Client: An arginine on one strand of my target, an EthD domain-containing protein, meets my nanobody through both its backbone and its charged side chain.

The target sequence is: MEPRHCLLLKAVVDDSDDASLLAGLTGLRQILTAPFAEFTVYRGLQTPDMYAYAVLEGAAYPADLDLRRFDAMARQLPVFATSAPAIDRLESVFTATGASASVSAGFRYIVETDAADGWEEEIFRWYNAEHMPALAAVPGCVRAQRFLNRGGEPRSHACYDLTDPNIPQTTAWLAVRRTAWSDRVRPQFRNTRRTMFRFLQVSSGH

The starting nanobody is: EVQLVESGGGVVQPGGSLRLSCVASRITVIQQEIAWYRQTPGNQRDWLATIEFLGATGYADSVKGRFTVSRDNAKNTVYLQMNSLRPEDTALYYCRDPDNDYWGQGTLVTVSS

In silico complex, binder last:
């Protein structure tokens, strides 16, 4: 359970139906060289993105992972023939149980961002001390979780598991964003992307 | 880098309409919050309207009911439709991506008889 190393597999999959994608991901799981405890697949609600999270059982990422071999083998799968998934290494640095933790989440809202020079420590402190605990307390949030992207960008990878994709537009959610600290730090975000994902599948490792 | 380019400003009579466009590059508008502001000489930039990444909109009281923000995802463009224009709407209009701390160059709207 700890440490919580994770591989993030990212692809653009706009031409494939869900069944074809899931079949391709079964093949990809066999290419990964490290054992994983959990493999969770998400597909963009309004974007052609696919994000898959492989939670590793061990403390170490695979040496090299042999990304060129992974790319070549992945391209033999029809869904990835034109573009194999990119792989990022994520370290979990925050987790909070959400107000709706007893219910299944059908969606994951993700905010990926870098920080302006000199602002990383304050933005990360704000995320952990104020922002994510308060968002986790909004009805419909099942879990709030944040990762650091080791060697990739954007550096911060905040995830909110939600019961409904419209929760980030609710009054309760928006009120969390209107604090003096939020007003000070959010202008210092860089390279920010916001993506709503729908949950597709979770499977245990092995 | 992010670029936002406004267009559609011009001279219009009171009661008239204009549609402003904000074309984005290096970002995707459906992954961002995009807002419109305006500025008169010697004053701060005033927030007018926001379109959130999932499409929800918000408006300042001074323009609610007269202005509408919208977007065309295929063109990566955010619009501000301005109706029932008044002389006090004369200003330089900006679109902004607050998450990347970027402002467009502005487009001038003049409402005069």
């Amino acid at each position: 359970m700890e440490p919580r190393h994770c591989l993030l597999l990212k692809a653009v999959v706009d031409d494939s139906d869900d069944a074809s994608l899931l079949a391709g991901l079964t093949g990809l799981r066999q290419i990964l060289t490290a054992p994983f405890a959990e493999f969770t697949v998400y597909r963009g609600l309004q974007t052609p993105d696919m994000y898959a999270y492989a939670v590793l059982e061990g403390a170490a990422y695979p040496a090299d992972l042999d990304l060129r071999r992974f790319d070549a083998m992945a391209r033999q799968l029809p869904v990835f023939a034109t573009s194999a998934p990119a792989i990022d290494r994520l370290e979990s640095v925050f987790t909070a149980t959400g107000a709706s933790a007893s219910v299944s989440a059908g969606f994951r809202y993700i905010v990926e961002t870098d920080a302006a020079d000199g602002w990383e420590e304050e933005i990360f402190r704000w995320y952990n001390a104020e922002h994510m605990p308060a968002l986790a307390a909004v009805p419909g949030c099942v879990r709030a979780q944040r990762f650091l992207n080791r060697g990739g960008e954007p550096r911060s990878h905040a995830c909110y598991d939600l019961t409904d994709p419209n929760i980030p537009q609710t009054t309760a959610w928006l009120a969390v964003r209107r604090t003096a600290w939020s007003d000070r730090v959010r202008p210092q975000f860089r390279n920010t992307r916001r993506t709503m994902f729908r949950f597709l599948q979770v499977s245990s490792g092995h | 880098e992010v670029q936002l380019v406004e267009s559609g400003g011009g001279v219009v009579q009171p009661g008239g309409s204009l549609r402003l466009s904000c074309v984005a590059s290096r970002i995707t508008v459906i992954q961002q919050e995009i807002a419109w502001y305006r500025q008169t000489p010697g004053n701060q930039r005033d927030w007018l309207a926001t379109i959130e990444f999932l499409g929800a909109t918000g408006y300042a009281d001074s323009v609610k009911g007269r202005f509408t923000v919208s977007r065309d995802n295929a063109k990566n463009t955010v619009y501000l439709q301005m109706n029932s224009l008044r002389p006090e709407d004369t200003a330089l209009y900006y679109c902004r991506d607050p998450d990347n701390d970027y402002w467009g160059q502005g487009t001038l709207v003049t409402v005069s008889s």

What holds them together?

Consultant: Every structure and binding effect here is a computed prediction, not a measurement. Numbering sequentially along each chain, with no antibody scheme, that arginine is target Arg194. Binder Gln31 hydrogen-bonds to its backbone, binder Glu33 and Asp99 form salt bridges with it, and binder Phe53 lies against it. Each mutant is compared with the parent sequence, meaning the best design so far.

Client: Does Asp99Trp, in CDR3, enhance the nanobody's binding?

Consultant: No, it sharply reduces predicted binding. Asp99 pairs with target Arg194 and rests against target Thr192, to which it also makes a backbone hydrogen bond. With tryptophan, no reliable bound arrangement emerges. Losing the charge while adding so much bulk is a plausible cause.

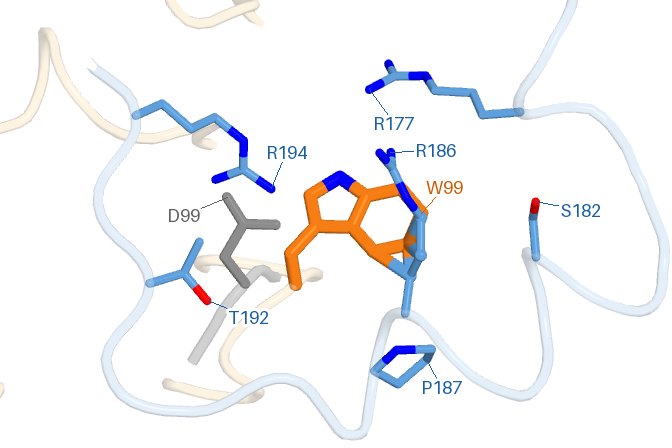
Asp99Trp, with the old side chain in gray, the new one in orange, and target residues including Arg186, Thr192 and Arg194 in blue. Each close-up shows one of several predicted models, with close polar atoms joined by dashes; the description keeps to bonds found in a majority of the models.

Client: How would binding shift if the binder took on Asp101Gly?

Consultant: It would probably not shift. Asp101, in CDR3, only grazes target Pro187 and Arg190, and glycine just brushes those and target Phe189. The aspartate seems to contribute little, and the parent sequence stays.

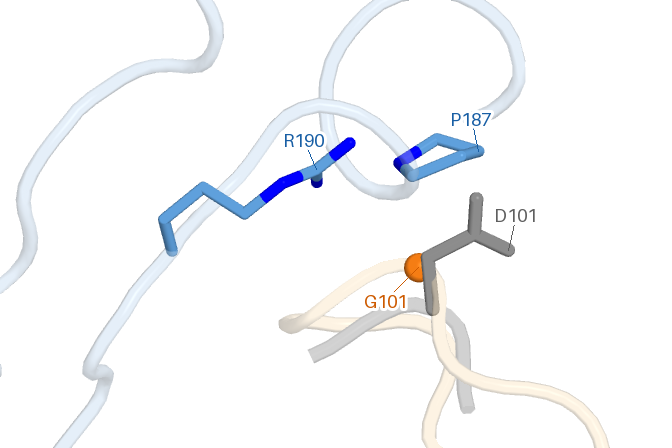
Asp101Gly beside target Pro187 and Arg190.

Client: Suppose Phe53Leu were introduced into CDR2. What would happen to binding?

Consultant: It would probably weaken greatly. The phenylalanine ring lies against target Tyr109 and Arg194, whereas the leucine mutant cannot be placed with confidence. Being hydrophobic is apparently not enough here.

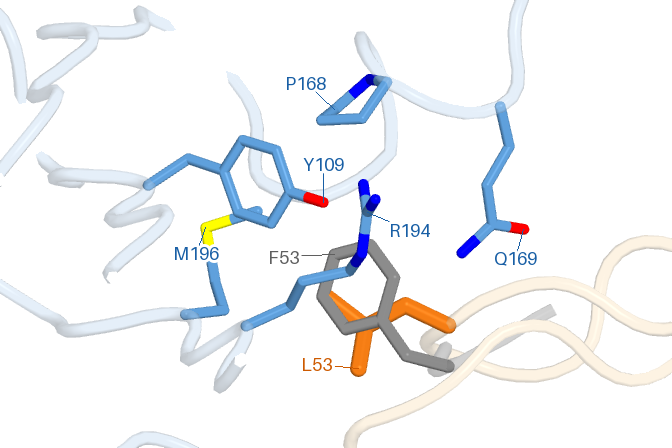
Phe53Leu with target Tyr109, Pro168, Gln169, Arg194 and Met196.

Client: Is binding enhanced by Asp101Asn?

Consultant: Yes, it is predicted to be enhanced, and the edit enters the parent sequence. The neutral amide makes the same faint contact with target Pro187 and Arg190 as the acid, so the contacts do not explain the gain. Nor does charge removal alone, since glycine brings no benefit.

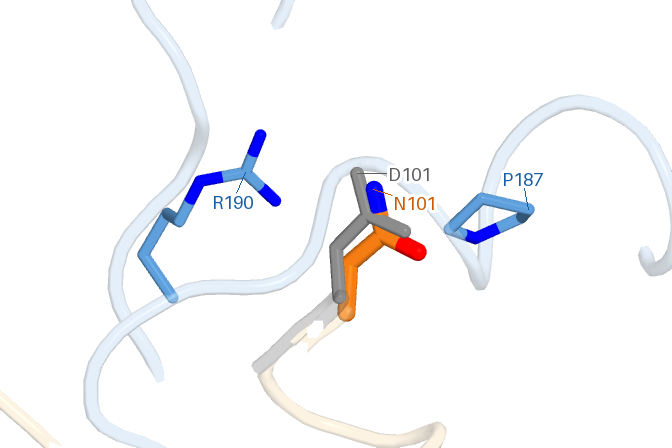
Asp101Asn beside target Pro187 and Arg190.

Client: Does the Glu33Gln mutant, in CDR1, enhance binding?

Consultant: No, it reduces modelled binding. In this parent sequence, Glu33 forms a salt bridge with target Arg177. Glutamine is similar in size but uncharged, and merely skims target Arg177, Arg186 and Arg194. That suggests this arginine cluster needs the negative charge.

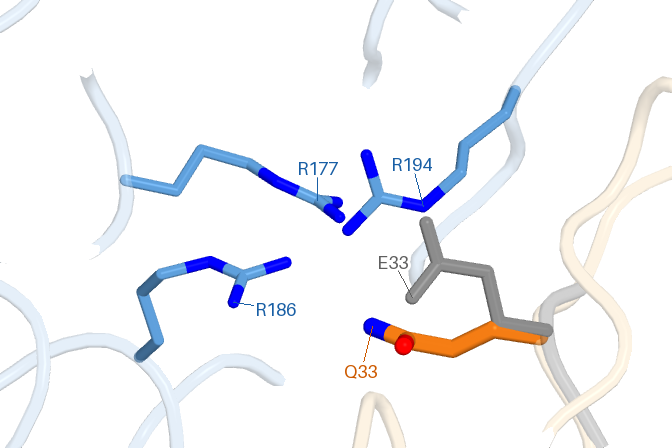
Glu33Gln with target Arg177, Arg186 and Arg194.

Client: How would binding shift with Asn100Tyr in CDR3?

Consultant: It would likely weaken a great deal. Asn100 hydrogen-bonds to the backbone of target Asn191 and Thr192, and the tyrosine mutant has no dependable fit. A short amide can approach a loop's backbone closely, which a large ring presumably cannot do in the same way.

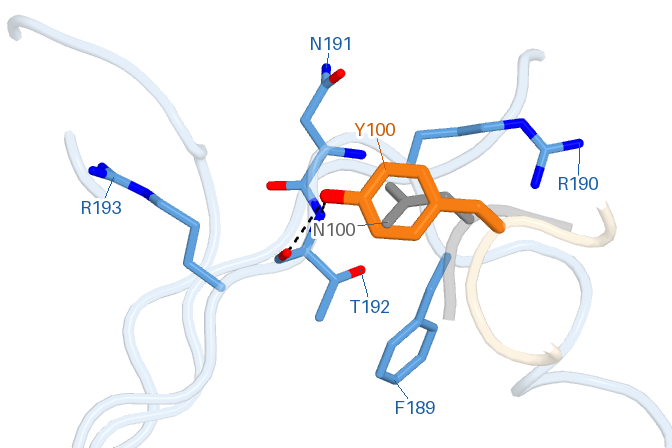
Asn100Tyr along the target stretch from Phe189 to Arg193.

Client: Suppose Phe53Asp were introduced. What would happen to binding?

Consultant: It would likely improve, and this edit is carried forward. Phe53 here touches target Tyr109, Arg194 and Met196. Aspartate gives up Met196, keeps the others and adds a hydrogen bond to Tyr109. Binder Leu54 also gains contact with target Tyr109, and the backbone of binder Asp99 bonds to that of target Asn191, although binder Asn100 loses its bond to target Thr192. A short acid may suit a spot between a tyrosine and an arginine, offering polar interactions that leucine lacks.

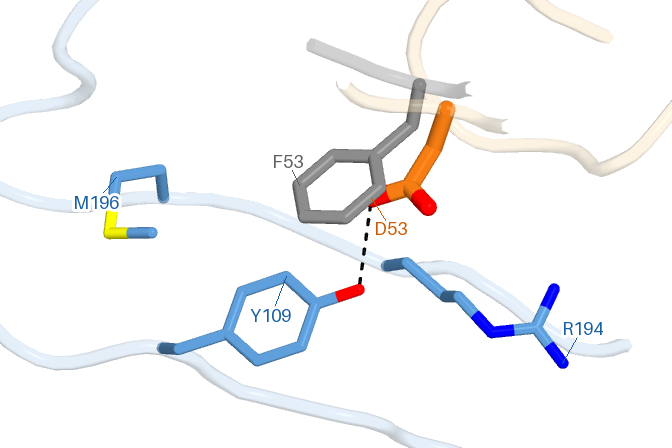
Phe53Asp with target Tyr109, Arg194 and Met196.

Client: Is binding enhanced by Gln31Asp, in CDR1?

Consultant: No, predicted binding is greatly diminished. Gln31 rests against target Thr47 and Arg194, pairs backbone to backbone with the latter, and hydrogen-bonds to target Thr195. The mutant yields no trustworthy complex. Aspartate may be too short to keep those contacts, and nearby target Asp49 may repel it.

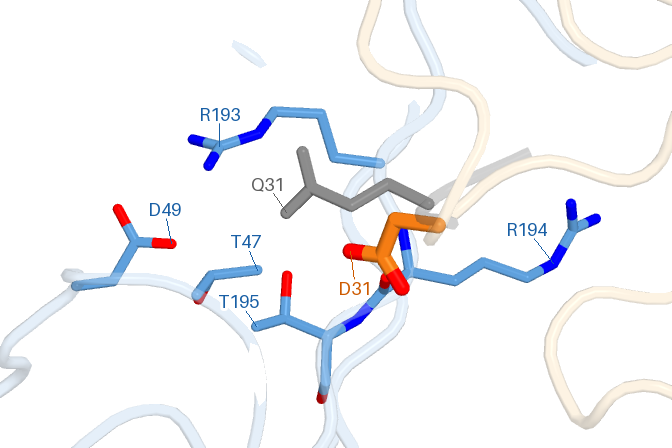
Gln31Asp, overlaid on the parent sequence's pose, with target Thr47, Asp49, Arg193, Arg194 and Thr195.

Client: Does Asp99Glu enhance binding?

Consultant: Yes, it enhances computed binding and joins the parent sequence. Glutamate keeps the aspartate's links to target Asn191, Thr192 and Arg194. It adds a salt bridge to target Arg186, contact with target Phe189 and backbone hydrogen bonding with Thr192. Binder Asn100 settles against target Asn191 and regains its bond to Thr192, while binder Gln31 reaches target Arg193. The extra methylene probably lets the acid span the arginines.

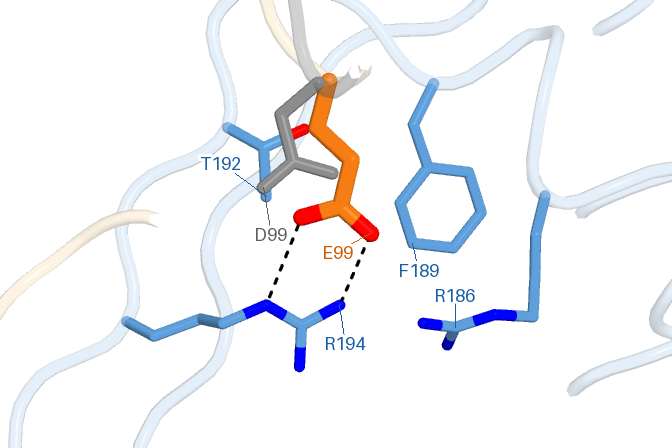
Asp99Glu with target Arg186, Phe189, Thr192 and Arg194.

Client: How would binding shift if the binder took on Glu99Tyr?

Consultant: It would likely weaken severely. Tyrosine still touches target Phe189, Thr192 and Arg194 and hydrogen-bonds to target Arg186, but the glutamate's salt bridges vanish. Binder Glu33 also loses its bridges to target Arg177 and Arg194, so the neutral ring appears to disturb the wider charge network.

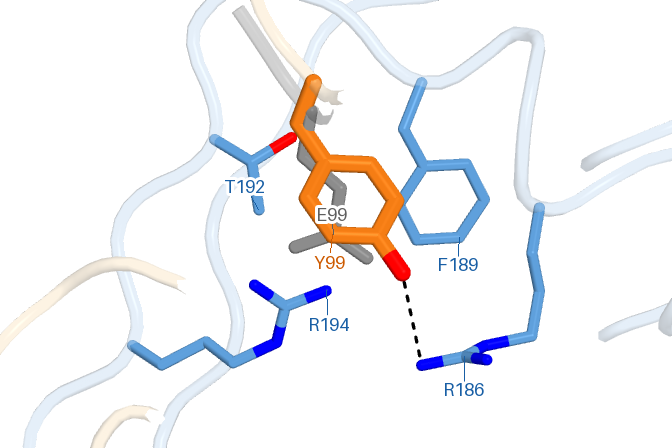
Glu99Tyr with target Arg186, Phe189, Thr192 and Arg194.

Client: Suppose Leu54Met were introduced into CDR2. What would happen to binding?

Consultant: Probably little change at all, so leucine stays. Either residue nestles against target Tyr109, Pro168 and Met196 and makes a backbone hydrogen bond to target Gln169, though methionine no longer packs against that glutamine. These similarly sized hydrophobic side chains seem to do much the same job.

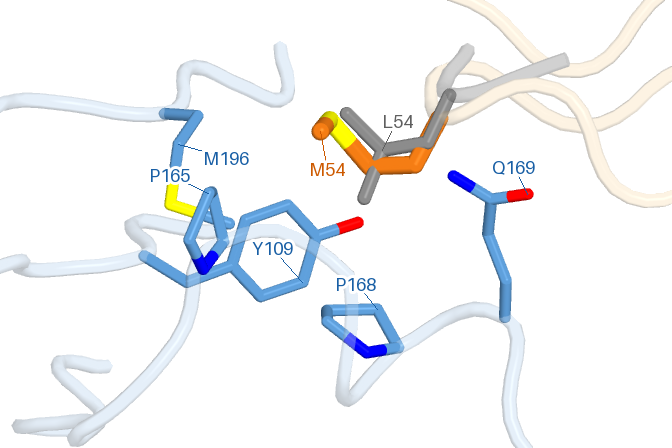
Leu54Met with target Tyr109, Pro165, Pro168, Gln169 and Met196.

Client: Is binding enhanced by Glu52Phe, also in CDR2?

Consultant: Yes, it is expected to be enhanced, and the parent sequence takes the edit. A salt bridge with target Arg177 gives way to packing against target Leu174, on a helix, and binder Ala56 gains contact with target Gln169. Covering that leucine may be worth more than the charge pair, perhaps because binder Glu33 still serves the arginine.

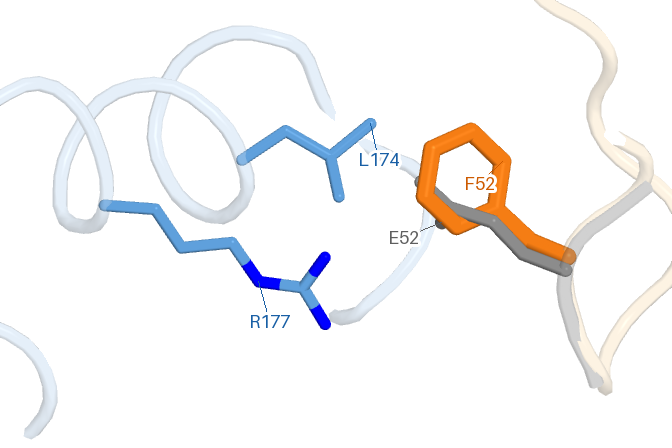
Glu52Phe beside target Leu174 and Arg177.

Client: Does the Asp53Gln mutant enhance binding?

Consultant: No, it greatly reduces predicted binding. Glutamine still leans on target Tyr109 but loses the hydrogen bond to it and the contact with target Arg194. Binder Leu54 trades target Pro168 for Gln46 and Pro165, and binder Glu99, though now pressed against target Arg186, loses its backbone pairing with target Asn191 and Thr192. The longer, neutral side chain seems to shift how the nanobody sits.

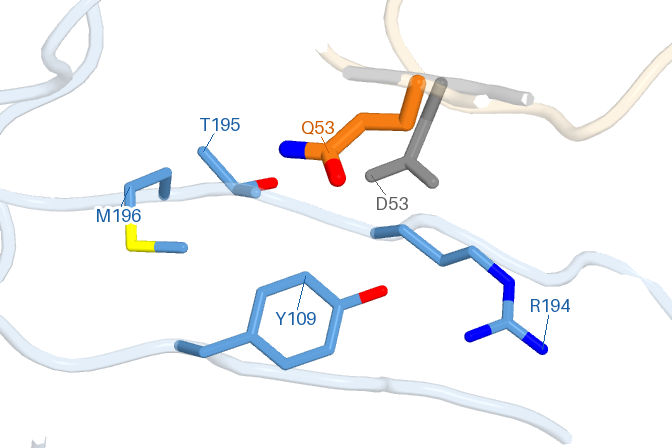
Asp53Gln with target Tyr109, Arg194, Thr195 and Met196.

Client: How would binding shift with Glu99Asn?

Consultant: It would likely weaken. The glutamate's salt bridges, packing and backbone bonds are replaced by just a hydrogen bond to target Arg194, and binder Asn101 loses its packing against target Arg190. Asparagine presumably lacks both the reach and the charge.

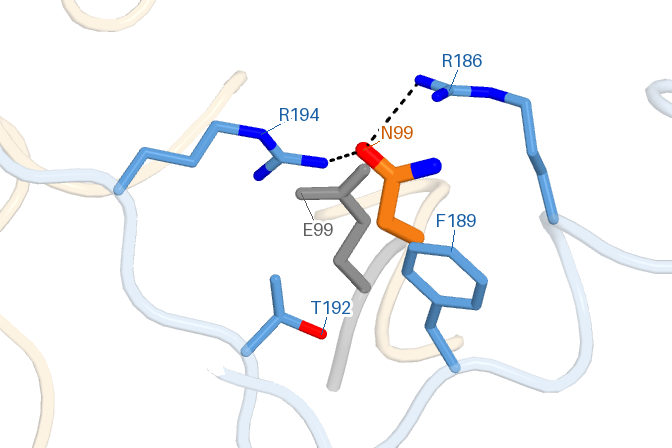
Glu99Asn with target Arg186, Phe189, Thr192 and Arg194.

Client: Suppose Asp53Trp were introduced. What would happen to binding?

Consultant: It would probably weaken sharply. Tryptophan keeps the aspartate's hydrogen bond and packing, and also touches target Pro168 and Met196. However, binder Leu54 loses Met196, and binder Glu99 loses its backbone pairing with target Asn191 and Thr192. The large ring may gain local contact at the expense of the fit elsewhere.

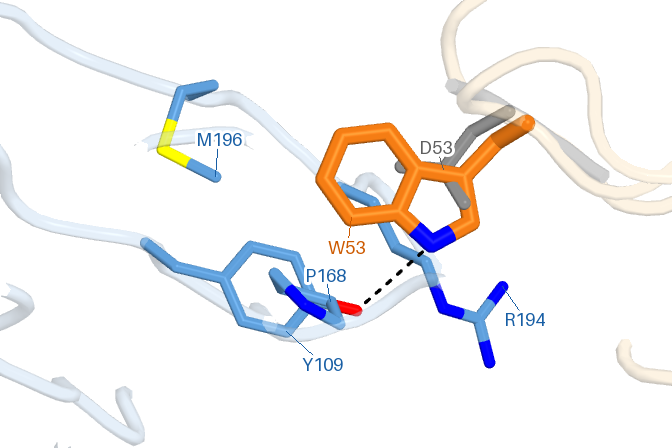
Asp53Trp with target Tyr109, Pro168, Arg194 and Met196.

Client: Which design comes out best overall?

Consultant: The one carrying Glu52Phe/Phe53Asp/Asp99Glu/Asp101Asn. It is predicted to bind far better than the start, with a confidently modelled interface.

Its sequence is: EVQLVESGGGVVQPGGSLRLSCVASRITVIQQEIAWYRQTPGNQRDWLATIFDLGATGYADSVKGRFTVSRDNAKNTVYLQMNSLRPEDTALYYCRDPENNYWGQGTLVTVSS

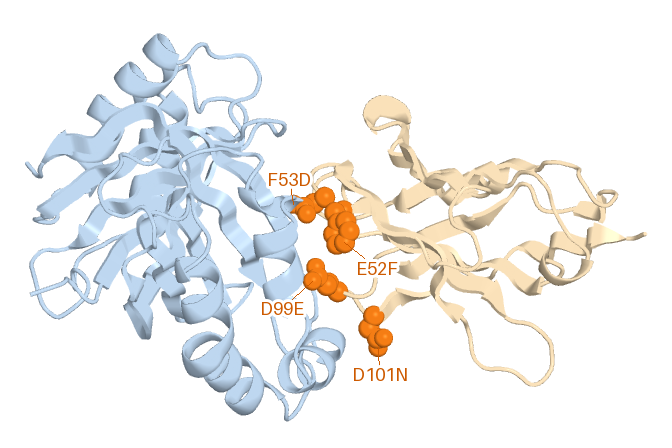
The whole final complex, with the target in pale blue, the binder in pale orange and the side chains that differ from the start as orange spheres.

Client: So what does this target want from a binder?

Consultant: The predictions favor acids facing target Arg177, Arg186 and Arg194, supplied by glutamates at binder positions 33 and 99. They also favor hydrogen bonding along the target stretch from Asn191 to Thr195, through binder Gln31, Gln32, Asn100 and the backbone of Glu99.

In CDR2, they favor a short aspartate at 53 against target Tyr109, flanked by hydrophobic residues: phenylalanine at 52 on target Leu174, and leucine or methionine at 54 by target Pro168 and Met196. Asparagine is preferred at binder position 101, for unclear reasons.

On the binder, they argue against removing the charge at 33 or 99, large rings at 99 or 100, aspartate at 31, and leucine, glutamine or tryptophan at 53. Extra local contact seems a poor trade when it costs the backbone pairing between binder Glu99 and the target loop.